Substitutions in a minibinder against a bacterial AAA family ATPase

The target is a bacterial AAA family ATPase, possibly a single domain of it: MNQGRIIVITGSPGTGKTTTASIVAKESNMDKSVHMHTDDFFHYLSKGAIPPHLPESNEQNLVVIEAFLEAAKRYARGGYDVIVDGIVGPWFLEPWKALAQEDYEVHYIVLRASMEIRLRSKLKSVLIVQYLKILYNRN

The starting design is a 72-residue minibinder: MSEKIEIIVEFEEPYGTLAVAVIDDKYYLIFEIGGKTFKFPAPISEDTSAEELEKIIEEARKKALEEYKKLQ

The predicted pose of the binder on its target:
Amino acid sequence: MNQGRIIVITGSPGTGKTTTASIVAKESNMDKSVHMHTDDFFHYLSKGAIPPHLPESNEQNLVVIEAFLEAAKRYARGGYDVIVDGIVGPWFLEPWKALAQEDYEVHYIVLRASMEIRLRSKLKSVLIVQYLKILYNRN
Amino acid sequence: MSEKIEIIVEFEEPYGTLAVAVIDDKYYLIFEIGGKTFKFPAPISEDTSAEELEKIIEEARKKALEEYKKLQ
């Protein structure tokens, strides 16, 4: 069974995470890839949704993030290059740190804000794509 | 006058971190190893291939690790 990997792209709001993740997924040198955004899983909540910033949403947020993580793991076991982006918080980081202990290949990439972010957005994506190719070729 | 360091992206690695930064419109690789920081000019662009980037990174990483060992 071919092994995929999980690439977590994180950073502050305004760092271009979603655009960068989309490009990285499309430019993957693996045969298949998927771009997953945590907001989509929150948006699937049809009834009873609690705004994620409220204290009473903690149980909901854990359920949503765990469902998201299981989907990411299932794609990885299917041989996909899995590019994950979204809001990172304390309850989000703990499950992702556990992946290293579960024999999944996980890489973390942190995007940083700059005053010239639009001017450097393409370079940022290229650097990430090329860096990930280096890691793949060493396997 | 102080330099402004603009970090673009950081990669977590087993030894620490690798960052790509801009200082005075020039690109640098910045390695953080054991709480110490090592900075190297990097001739990178949107056209840099993975093969070229690997060579640039590995050469700088070797130097950073050598400098870190001297501080121990």
């Amino acid at each position: 069974m071919n092994q995929g990997r999980i690439i977590v792209i994180t950073g502050s709001p305004g760092t271009g995470k979603t655009t960068t993740a989309s490009i990285v997924a499309k430019e993957s040198n693996m045969d298949k890839s998927v771009h997953m955004h945590t907001d989509d899983f929150f948006h699937y909540l049809s009834k009873g949704a609690i705004p994620p910033h409220l204290p009473e949403s903690n149980e909901q947020n854990l359920v949503v993030i765990e469902a998201f993580l299981e989907a990411a793991k299932r794609y990885a076991r299917g041989g996909y290059d899995v590019i994950v982006d979204g809001i990172v918080g304390p309850w989000f980081l703990e499950p992702w740190k556990a992946l290293a202990q579960e024999d999944y290949e996980v890489h973390y990439i942190v995007l940083r804000a700059s005053m010239e972010i639009r001017l450097r957005s393409k370079l940022k994506s290229v650097l990430i794509v090329q860096y990930l190719k280096i890691l793949y070729n060493r396997n | 006058m102080s330099e402004k360091i603009e970090i673009i992206v950081e990669f977590e690695e087993p030894y620490g971190t690798l960052a790509v930064a801009v200082i005075d419109d020039k690109y640098y690789l910045i390695f953080e190893i054991g709480g110490k920081t090592f900075k190297f000019p990097a001739p990178i662009s949107e056209d840099t291939s993975a093969e070229e980037l690997e060579k640039i990174i590995e050469e700088a990483r070797k130097k950073a690790l050598e400098e870190y060992k001297k501080l121990q």

All structures and binding changes described here are computational predictions, not experimental observations.

Trial 1 makes L18Y+E46N in the starting design, our first incumbent. Binder Leu18 only grazes target Tyr131, while loop residue Glu46 rests against target Lys122 and Leu123 and forms a salt bridge with the lysine. Predicted affinity falls sharply, and the incumbent stays. The variant cannot be placed reliably on the target. Losing the charge that pairs with Lys122 may matter, but so may the bulkier side chain at position 18.

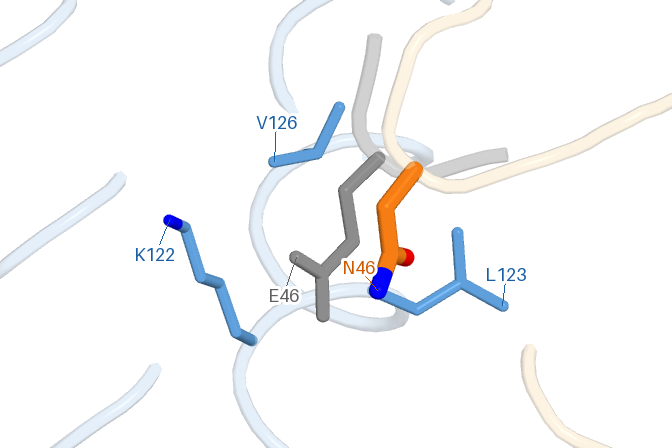
E46N is overlaid on the earlier pose near target Lys122, Leu123 and Val126, with the old side chain gray, the new one orange and target residues blue. Dashes in these pictures mark polar contacts in a single prediction; a bond that most other predictions lack is treated as absent in the text.

Trial 2 alters the binder's helix with A50L+E54F. Ala50 touches target Gln130 and Lys133, and Glu54 lies against target Ile134 while pairing with Arg138. The pair is predicted to be strongly deleterious and is dropped. No dependable pose emerges. Two larger side chains may crowd the target helix, and phenylalanine cannot keep the salt bridge.

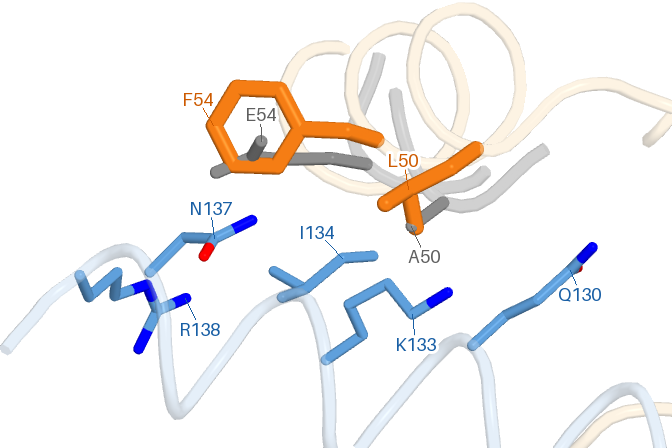
A50L+E54F is shown with target Gln130, Lys133, Ile134 and Arg138.

In trial 3, E46H+L53V replaces the glutamate beside target Lys122 and Leu123, along with a helix leucine that contacts target Gln130 and Ile134. The variant is expected to be a weaker binder and is set aside. Its binding geometry is uncertain. Histidine lacks the negative charge and valine has less reach than leucine, so either could be responsible.

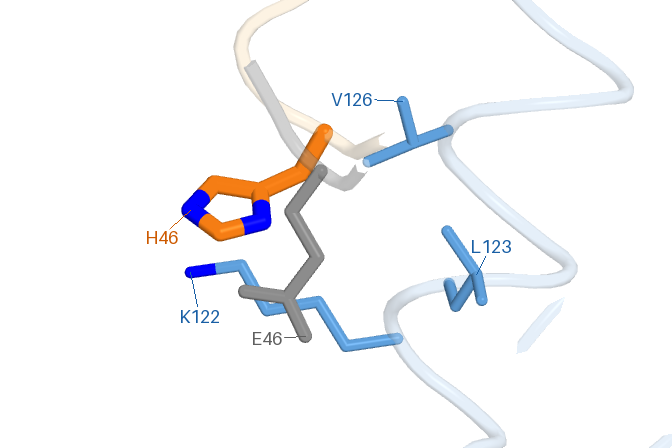
E46H is shown beside target Lys122, Leu123 and Val126.

Trial 4 is the single substitution E13S, in the binder's first strand, where Glu13 hydrogen-bonds to target Tyr131. Predicted affinity decreases, so glutamate stays. There is no trustworthy pose to inspect, but serine is plausibly too short to reach the tyrosine hydroxyl.

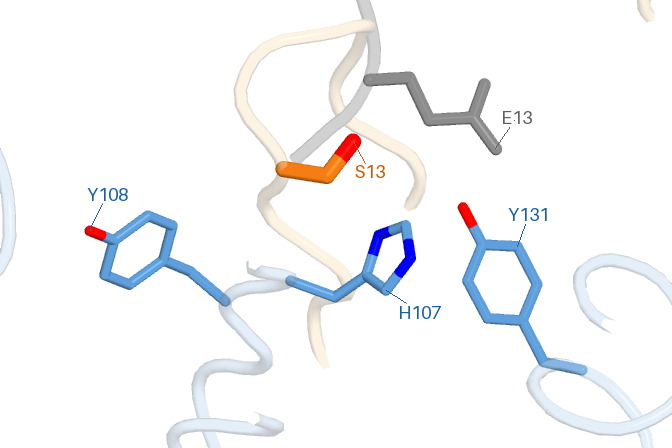
E13S is overlaid on the earlier pose near target His107, Tyr108 and Tyr131.

Trial 5 makes V9I in the same strand, where Val9 contacts target Leu111 and Ile128. Predicted affinity increases, and this variant becomes the incumbent. Ile9 now lies against Lys124, Leu127 and Ile128 of the target helix. The extra carbon probably fills this largely nonpolar space better, while preserving the beta branching that suits a strand. The gain comes despite losses nearby, including the salt bridge from binder Glu6 to target Arg120.

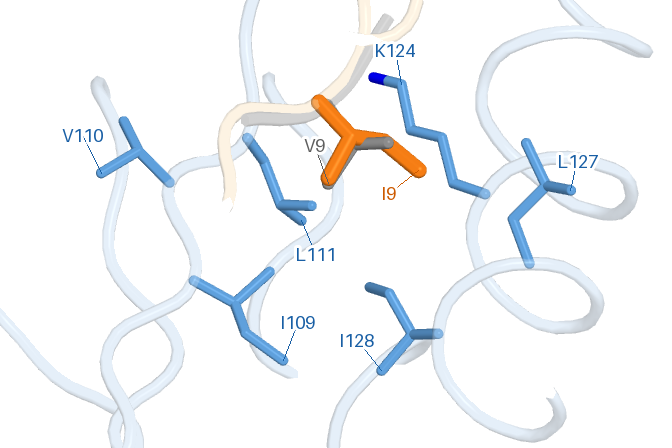
V9I is shown among target Leu111, Lys124, Leu127 and Ile128.

Trial 6 combines E6G+E54L. Binder Glu6 touches target Ser114 and hydrogen-bonds to the backbone of Met115, while binder Glu54 engages target Ile134 and Arg138. Predicted affinity decreases greatly, and neither substitution is kept. The complex is too uncertain to read. Both substitutions remove a polar interaction, and glycine may also loosen the first strand.

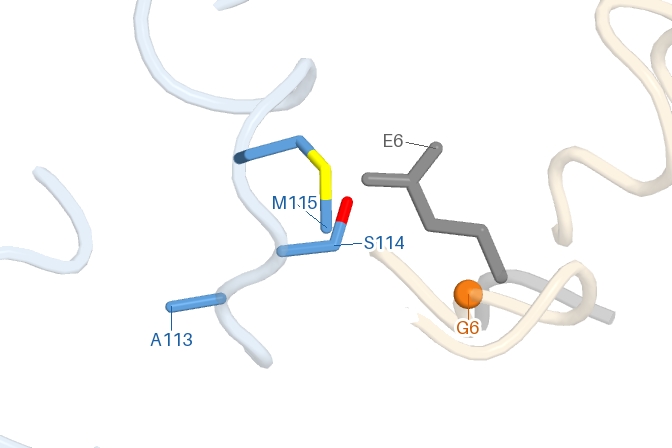
E6G is shown next to target Ala113, Ser114 and Met115.

Trial 7, I9V+F11Y, restores valine where Ile9 meets target Lys124, Leu127 and Ile128, and adds a hydroxyl to Phe11, whose ring sits against target Ile109, Ile128 and Tyr131. A much weaker binder is expected, and the incumbent stands. No reliable pose is found. The reversal gives up the gain of trial 5, and a hydroxyl among nonpolar neighbours may add a further cost.

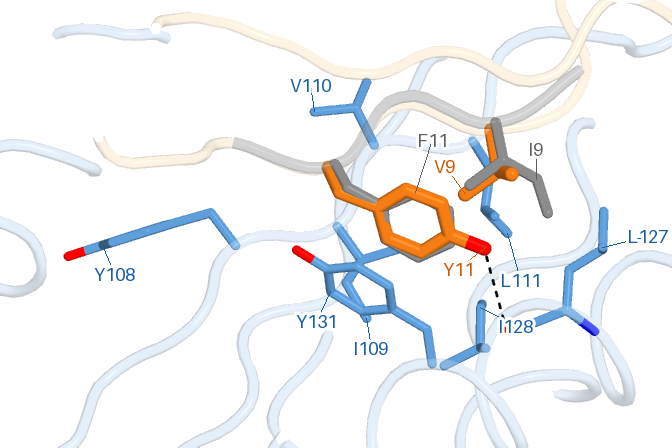
I9V+F11Y is shown with target Ile109, Leu111, Leu127, Ile128 and Tyr131.

Trial 8 makes E12L+Y15N. Binder Glu12 rests on target Tyr108 and shares a backbone hydrogen bond with it, whereas Tyr15, in a binder loop, has no lasting contact with the target. The pair is predicted to be beneficial, and both substitutions join V9I in the incumbent. Leu12 keeps both interactions with Tyr108 and also reaches target Val110, while Asn15 makes no consistent contact. Elsewhere, binder Tyr27 gains contact with target Arg120, and binder Arg61 is no longer close to the like-charged target Arg138. Leucine plausibly suits the nonpolar side chains of the target strand better than glutamate does, although its effect cannot be separated from that of Y15N.

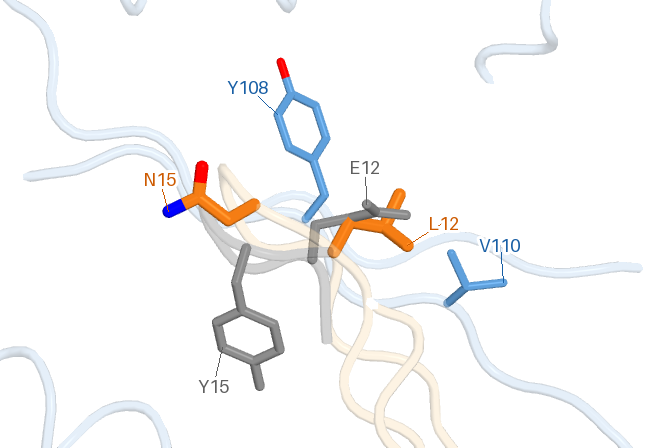
E12L+Y15N is shown with target Tyr108 and Val110.

Trial 9 introduces F11N+I44Q, replacing the ring that meets target Ile109, Ile128 and Tyr131 and a loop isoleucine that touches target Leu127. Predicted affinity falls steeply, and the pair is discarded. The variant has no well-defined position on the target. Both substitutions put polar amides where nonpolar contacts had been, a likely reason for the loss.

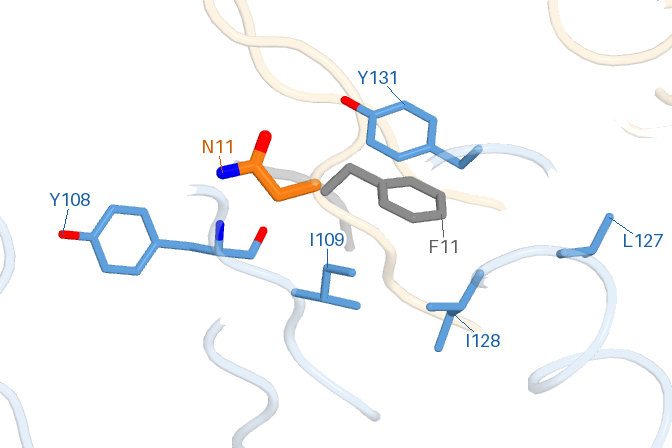
F11N is overlaid on the earlier pose near target Ile109, Ile128 and Tyr131.

Trial 10 is E10Y+V20I. Binder Glu10 makes a backbone hydrogen bond with target Val110 and a salt bridge with Arg112, while Val20, in the binder's second strand, touches target Leu127. The combination is predicted to be highly deleterious and is not kept. Tyr10 retains the backbone bond and lies against Val110 and Arg112, but the salt bridge is gone. Ile20 still touches Leu127, though binder Leu53 no longer does, and binder Tyr27 leaves target Arg120. Lost charge pairing or crowding around Leu127 could account for the result.

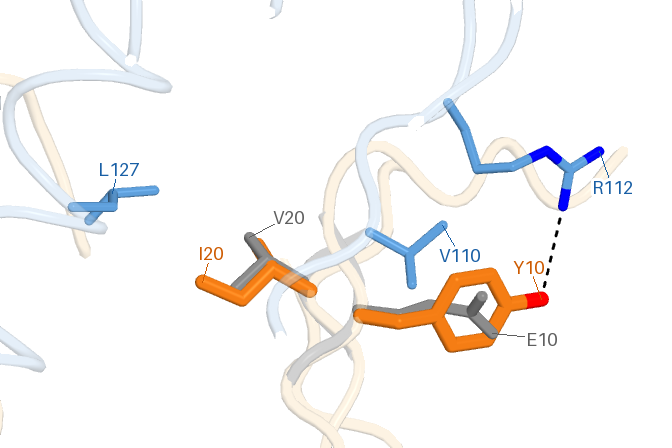
E10Y+V20I is shown with target Val110, Arg112 and Leu127.

Trial 11 makes I7L+V20G, where Ile7 leans on target Arg112 and Val20 on target Leu127. Predicted affinity falls, leaving the incumbent in place. Leu7 keeps the arginine contact, but Gly20 has no side chain to offer Leu127. Binder Ile9 trades target Lys124 and Leu127 for Ile109. Glycine may leave a gap and weaken the binder's sheet, though I7L could also contribute.

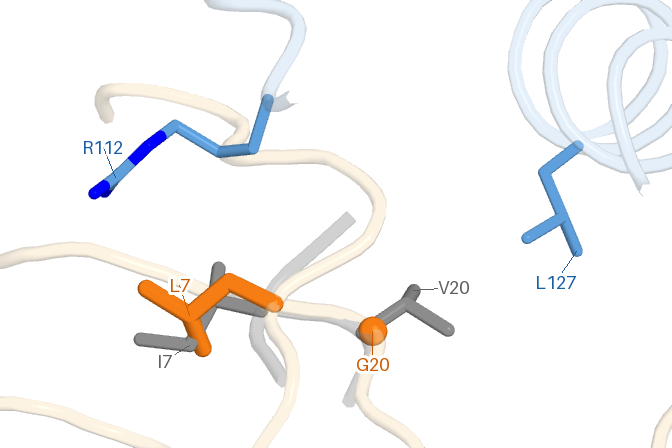
I7L+V20G is shown beside target Arg112 and Leu127.

Trial 12 tests F11L alone, at the ring that contacts target Ile109, Ile128 and Tyr131. The variant is expected to be a far weaker binder, so Phe11 is retained. Leu11 still reaches Ile109 and Tyr131 but misses Ile128. Hydrophobicity alone appears insufficient here, and the size and flat shape of the ring probably let it span the target's strand and helix.

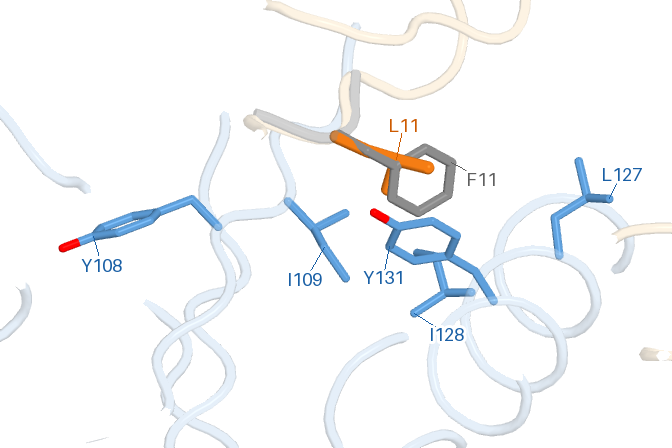
F11L is shown among target Ile109, Ile128 and Tyr131.

In trial 13, F11M+L18M changes that same ring together with the binder leucine that brushes target Tyr131. There is a large decrease in predicted affinity, and both are rejected. Each methionine touches Tyr131, but Met11 loses target Ile109 and Ile128, and binder Leu12 loses target Val110. This fits the idea that a flexible chain substitutes poorly for the ring, although L18M is not tested alone.

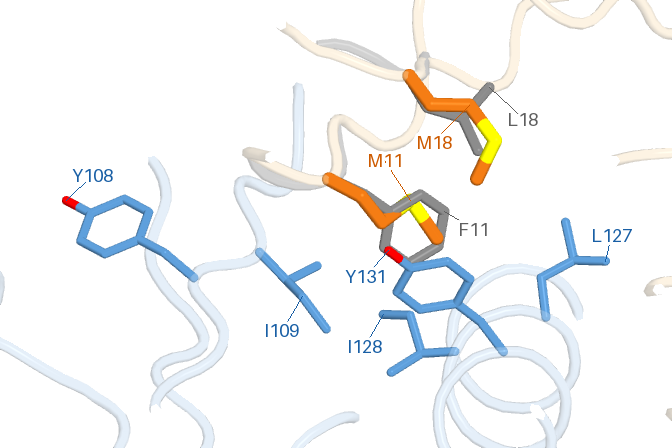
F11M+L18M is shown with target Ile109, Ile128 and Tyr131.

Trial 14 combines I9M+A50P. In the current incumbent, Ile9 contacts target Leu111, Lys124, Leu127 and Ile128, and Ala50 contacts target Gln130 and Lys133. The pair is predicted to be severely deleterious and is dropped. Met9 keeps Lys124 and Leu127 but loses Leu111 and Ile128, while Pro50 keeps the alanine's partners. Unbranched methionine may fit less snugly, and proline may disturb the binder's helix in a way the contacts do not show.

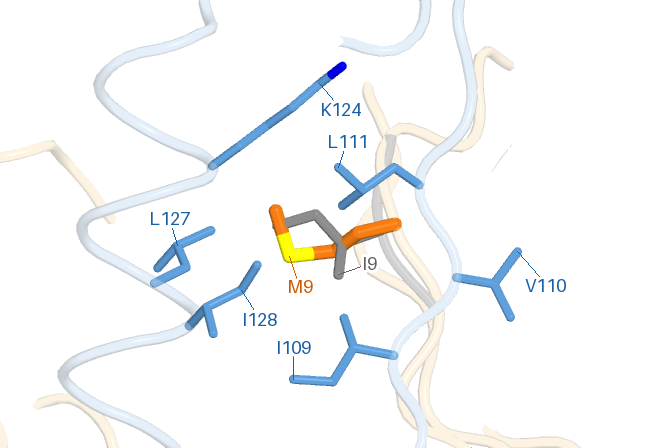
I9M is shown among target Leu111, Lys124, Leu127 and Ile128.

Trial 15 makes E54W alone, at the helix glutamate that touches target Ile134 and pairs with Arg138. Predicted affinity falls by a wide margin, and Glu54 stays. Trp54 still touches Ile134 but cannot form the salt bridge, and binder Tyr27 loses contact with target Arg120. The negative charge seems to matter more than nonpolar bulk, which also agrees with the variants carrying phenylalanine or leucine here.

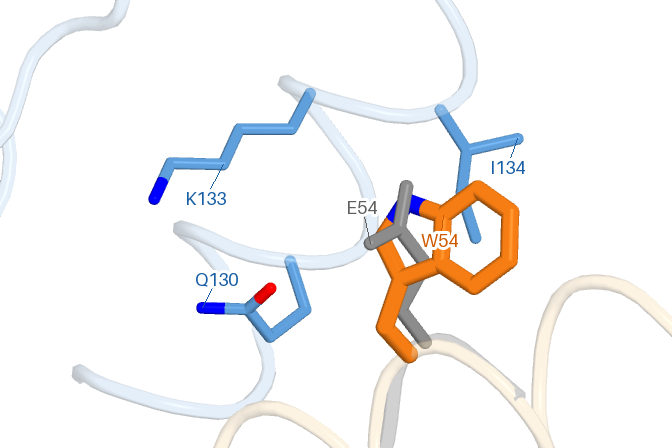
E54W is shown near target Gln130, Lys133 and Ile134, with the old binder overlaid on the new pose.

Trial 16, I7W+I44F, enlarges the isoleucines that touch target Arg112 and Leu127, respectively. The result is expected to be a much weaker binder, and the incumbent is unchanged. Phe44 stays on Leu127, but Trp7 leaves Arg112 for target Arg120, Leu123, Lys124 and Leu127. Binder Val22 and Tyr27 both lose Arg120. The large indole may shift the binder out of its earlier fit, so new contacts need not mean a better interface.

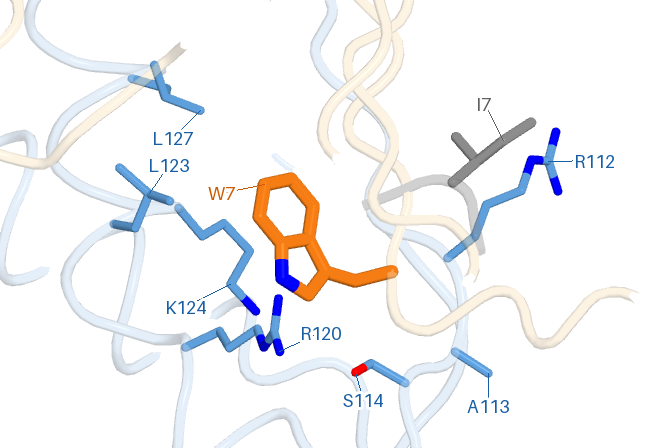
I7W is shown near target Arg112, Arg120, Leu123, Lys124 and Leu127, with the old binder overlaid on the new pose.

Trial 17 is I8N, at a first-strand residue whose backbone hydrogen-bonds to that of target Arg112. Predicted affinity decreases sharply, and asparagine is not kept. Asn8 preserves the backbone bond and touches target Lys124. Binder Glu6 regains its salt bridge with target Arg120, while binder Tyr27 loses contact with that arginine. These contacts do not explain so large a loss. Asparagine favors strands less than isoleucine does and may destabilize the pairing edge.

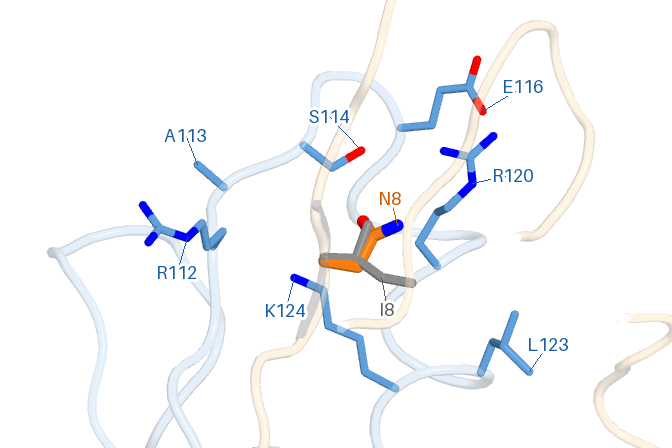
I8N is shown with target Arg112, Arg120 and Lys124.

Trial 19 follows trial 18 in using the same incumbent, so both start from these contacts. Trial 18 makes E10A+D25Y, where binder Glu10 forms a salt bridge with target Arg112 and binder Asp25 forms one with target Arg120. The pair is predicted to be deleterious and is set aside. Ala10 keeps only the backbone bond to target Val110, and Tyr25 merely skims target Glu116. Binder Glu6 picks up a salt bridge with Arg120, which apparently does not offset the lost charge pairs. Their separate contributions are unknown.

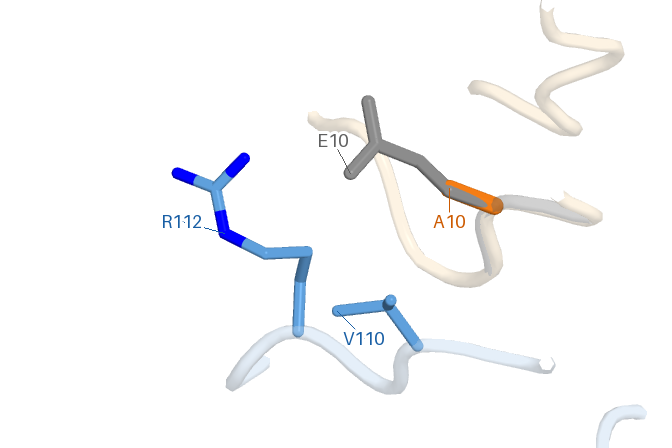
E10A is shown beside target Val110 and Arg112.

Trial 19 makes I8V+S45N. Ile8 shares a backbone hydrogen bond with target Arg112, and loop residue Ser45 lightly brushes target Leu123. Predicted affinity rises, and both substitutions enter the incumbent. Val8 keeps the backbone bond and touches target Lys124, while Asn45 remains marginal. Target Arg120 gains a salt bridge from binder Glu6 and loses its interactions with binder Tyr27. Much the same changes accompany I8N, so they cannot by themselves explain the gain. Valine may combine a smaller size with a preference for strands, but S45N could also contribute.

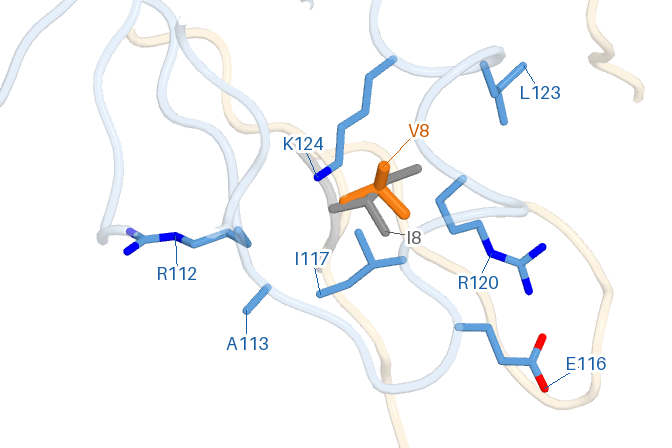
I8V is shown with target Arg112, Arg120, Leu123 and Lys124.

The best design overall carries I8V+V9I+E12L+Y15N+S45N and is expected to be a much stronger binder than the starting design: MSEKIEIVIEFLEPNGTLAVAVIDDKYYLIFEIGGKTFKFPAPINEDTSAEELEKIIEEARKKALEEYKKLQ

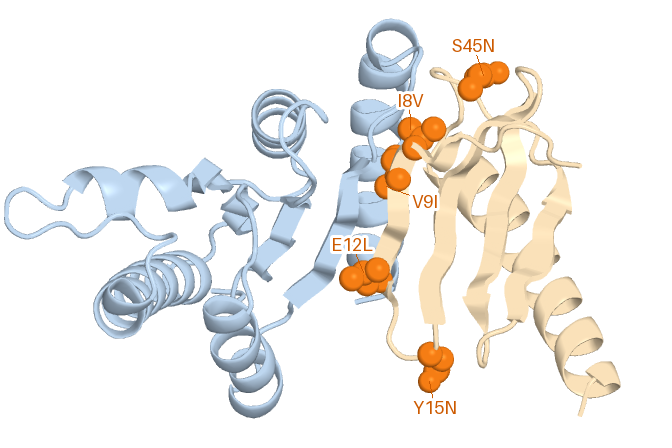
The whole final complex is shown with the target pale blue, the binder pale orange and the side chains that differ from the start as orange spheres.

The predictions favor a binder that pairs its first strand with the target's strand, through backbone hydrogen bonds from binder positions 8, 10 and 12 to target Arg112, Val110 and Tyr108. Along this strand, side-chain shape matters. Position 8 does best with a beta-branched nonpolar residue, position 9 with isoleucine against the target helix, and position 11 with phenylalanine spanning target Ile109, Ile128 and Tyr131. Leucine at position 12 appears suitable, though the evidence comes from a paired substitution. Binder Val20, Ile44 and Leu53 complete the nonpolar cover of target Leu127.

Around this core, the predictions favor keeping acidic side chains. The clearest cases are binder Glu54 opposite target Arg138 and binder Glu13 reaching target Tyr131, with less direct support for binder Glu10 opposite target Arg112. They disfavor replacing Phe11, exchanging salt-bridging glutamates for bulky uncharged residues, and putting glycine or asparagine into the contacting strands. Large aromatics at binder positions 7 and 44 are also disfavored, at least together. In these models, the target prefers modest adjustments of nonpolar fit that leave the strand pairing and these charged contacts intact.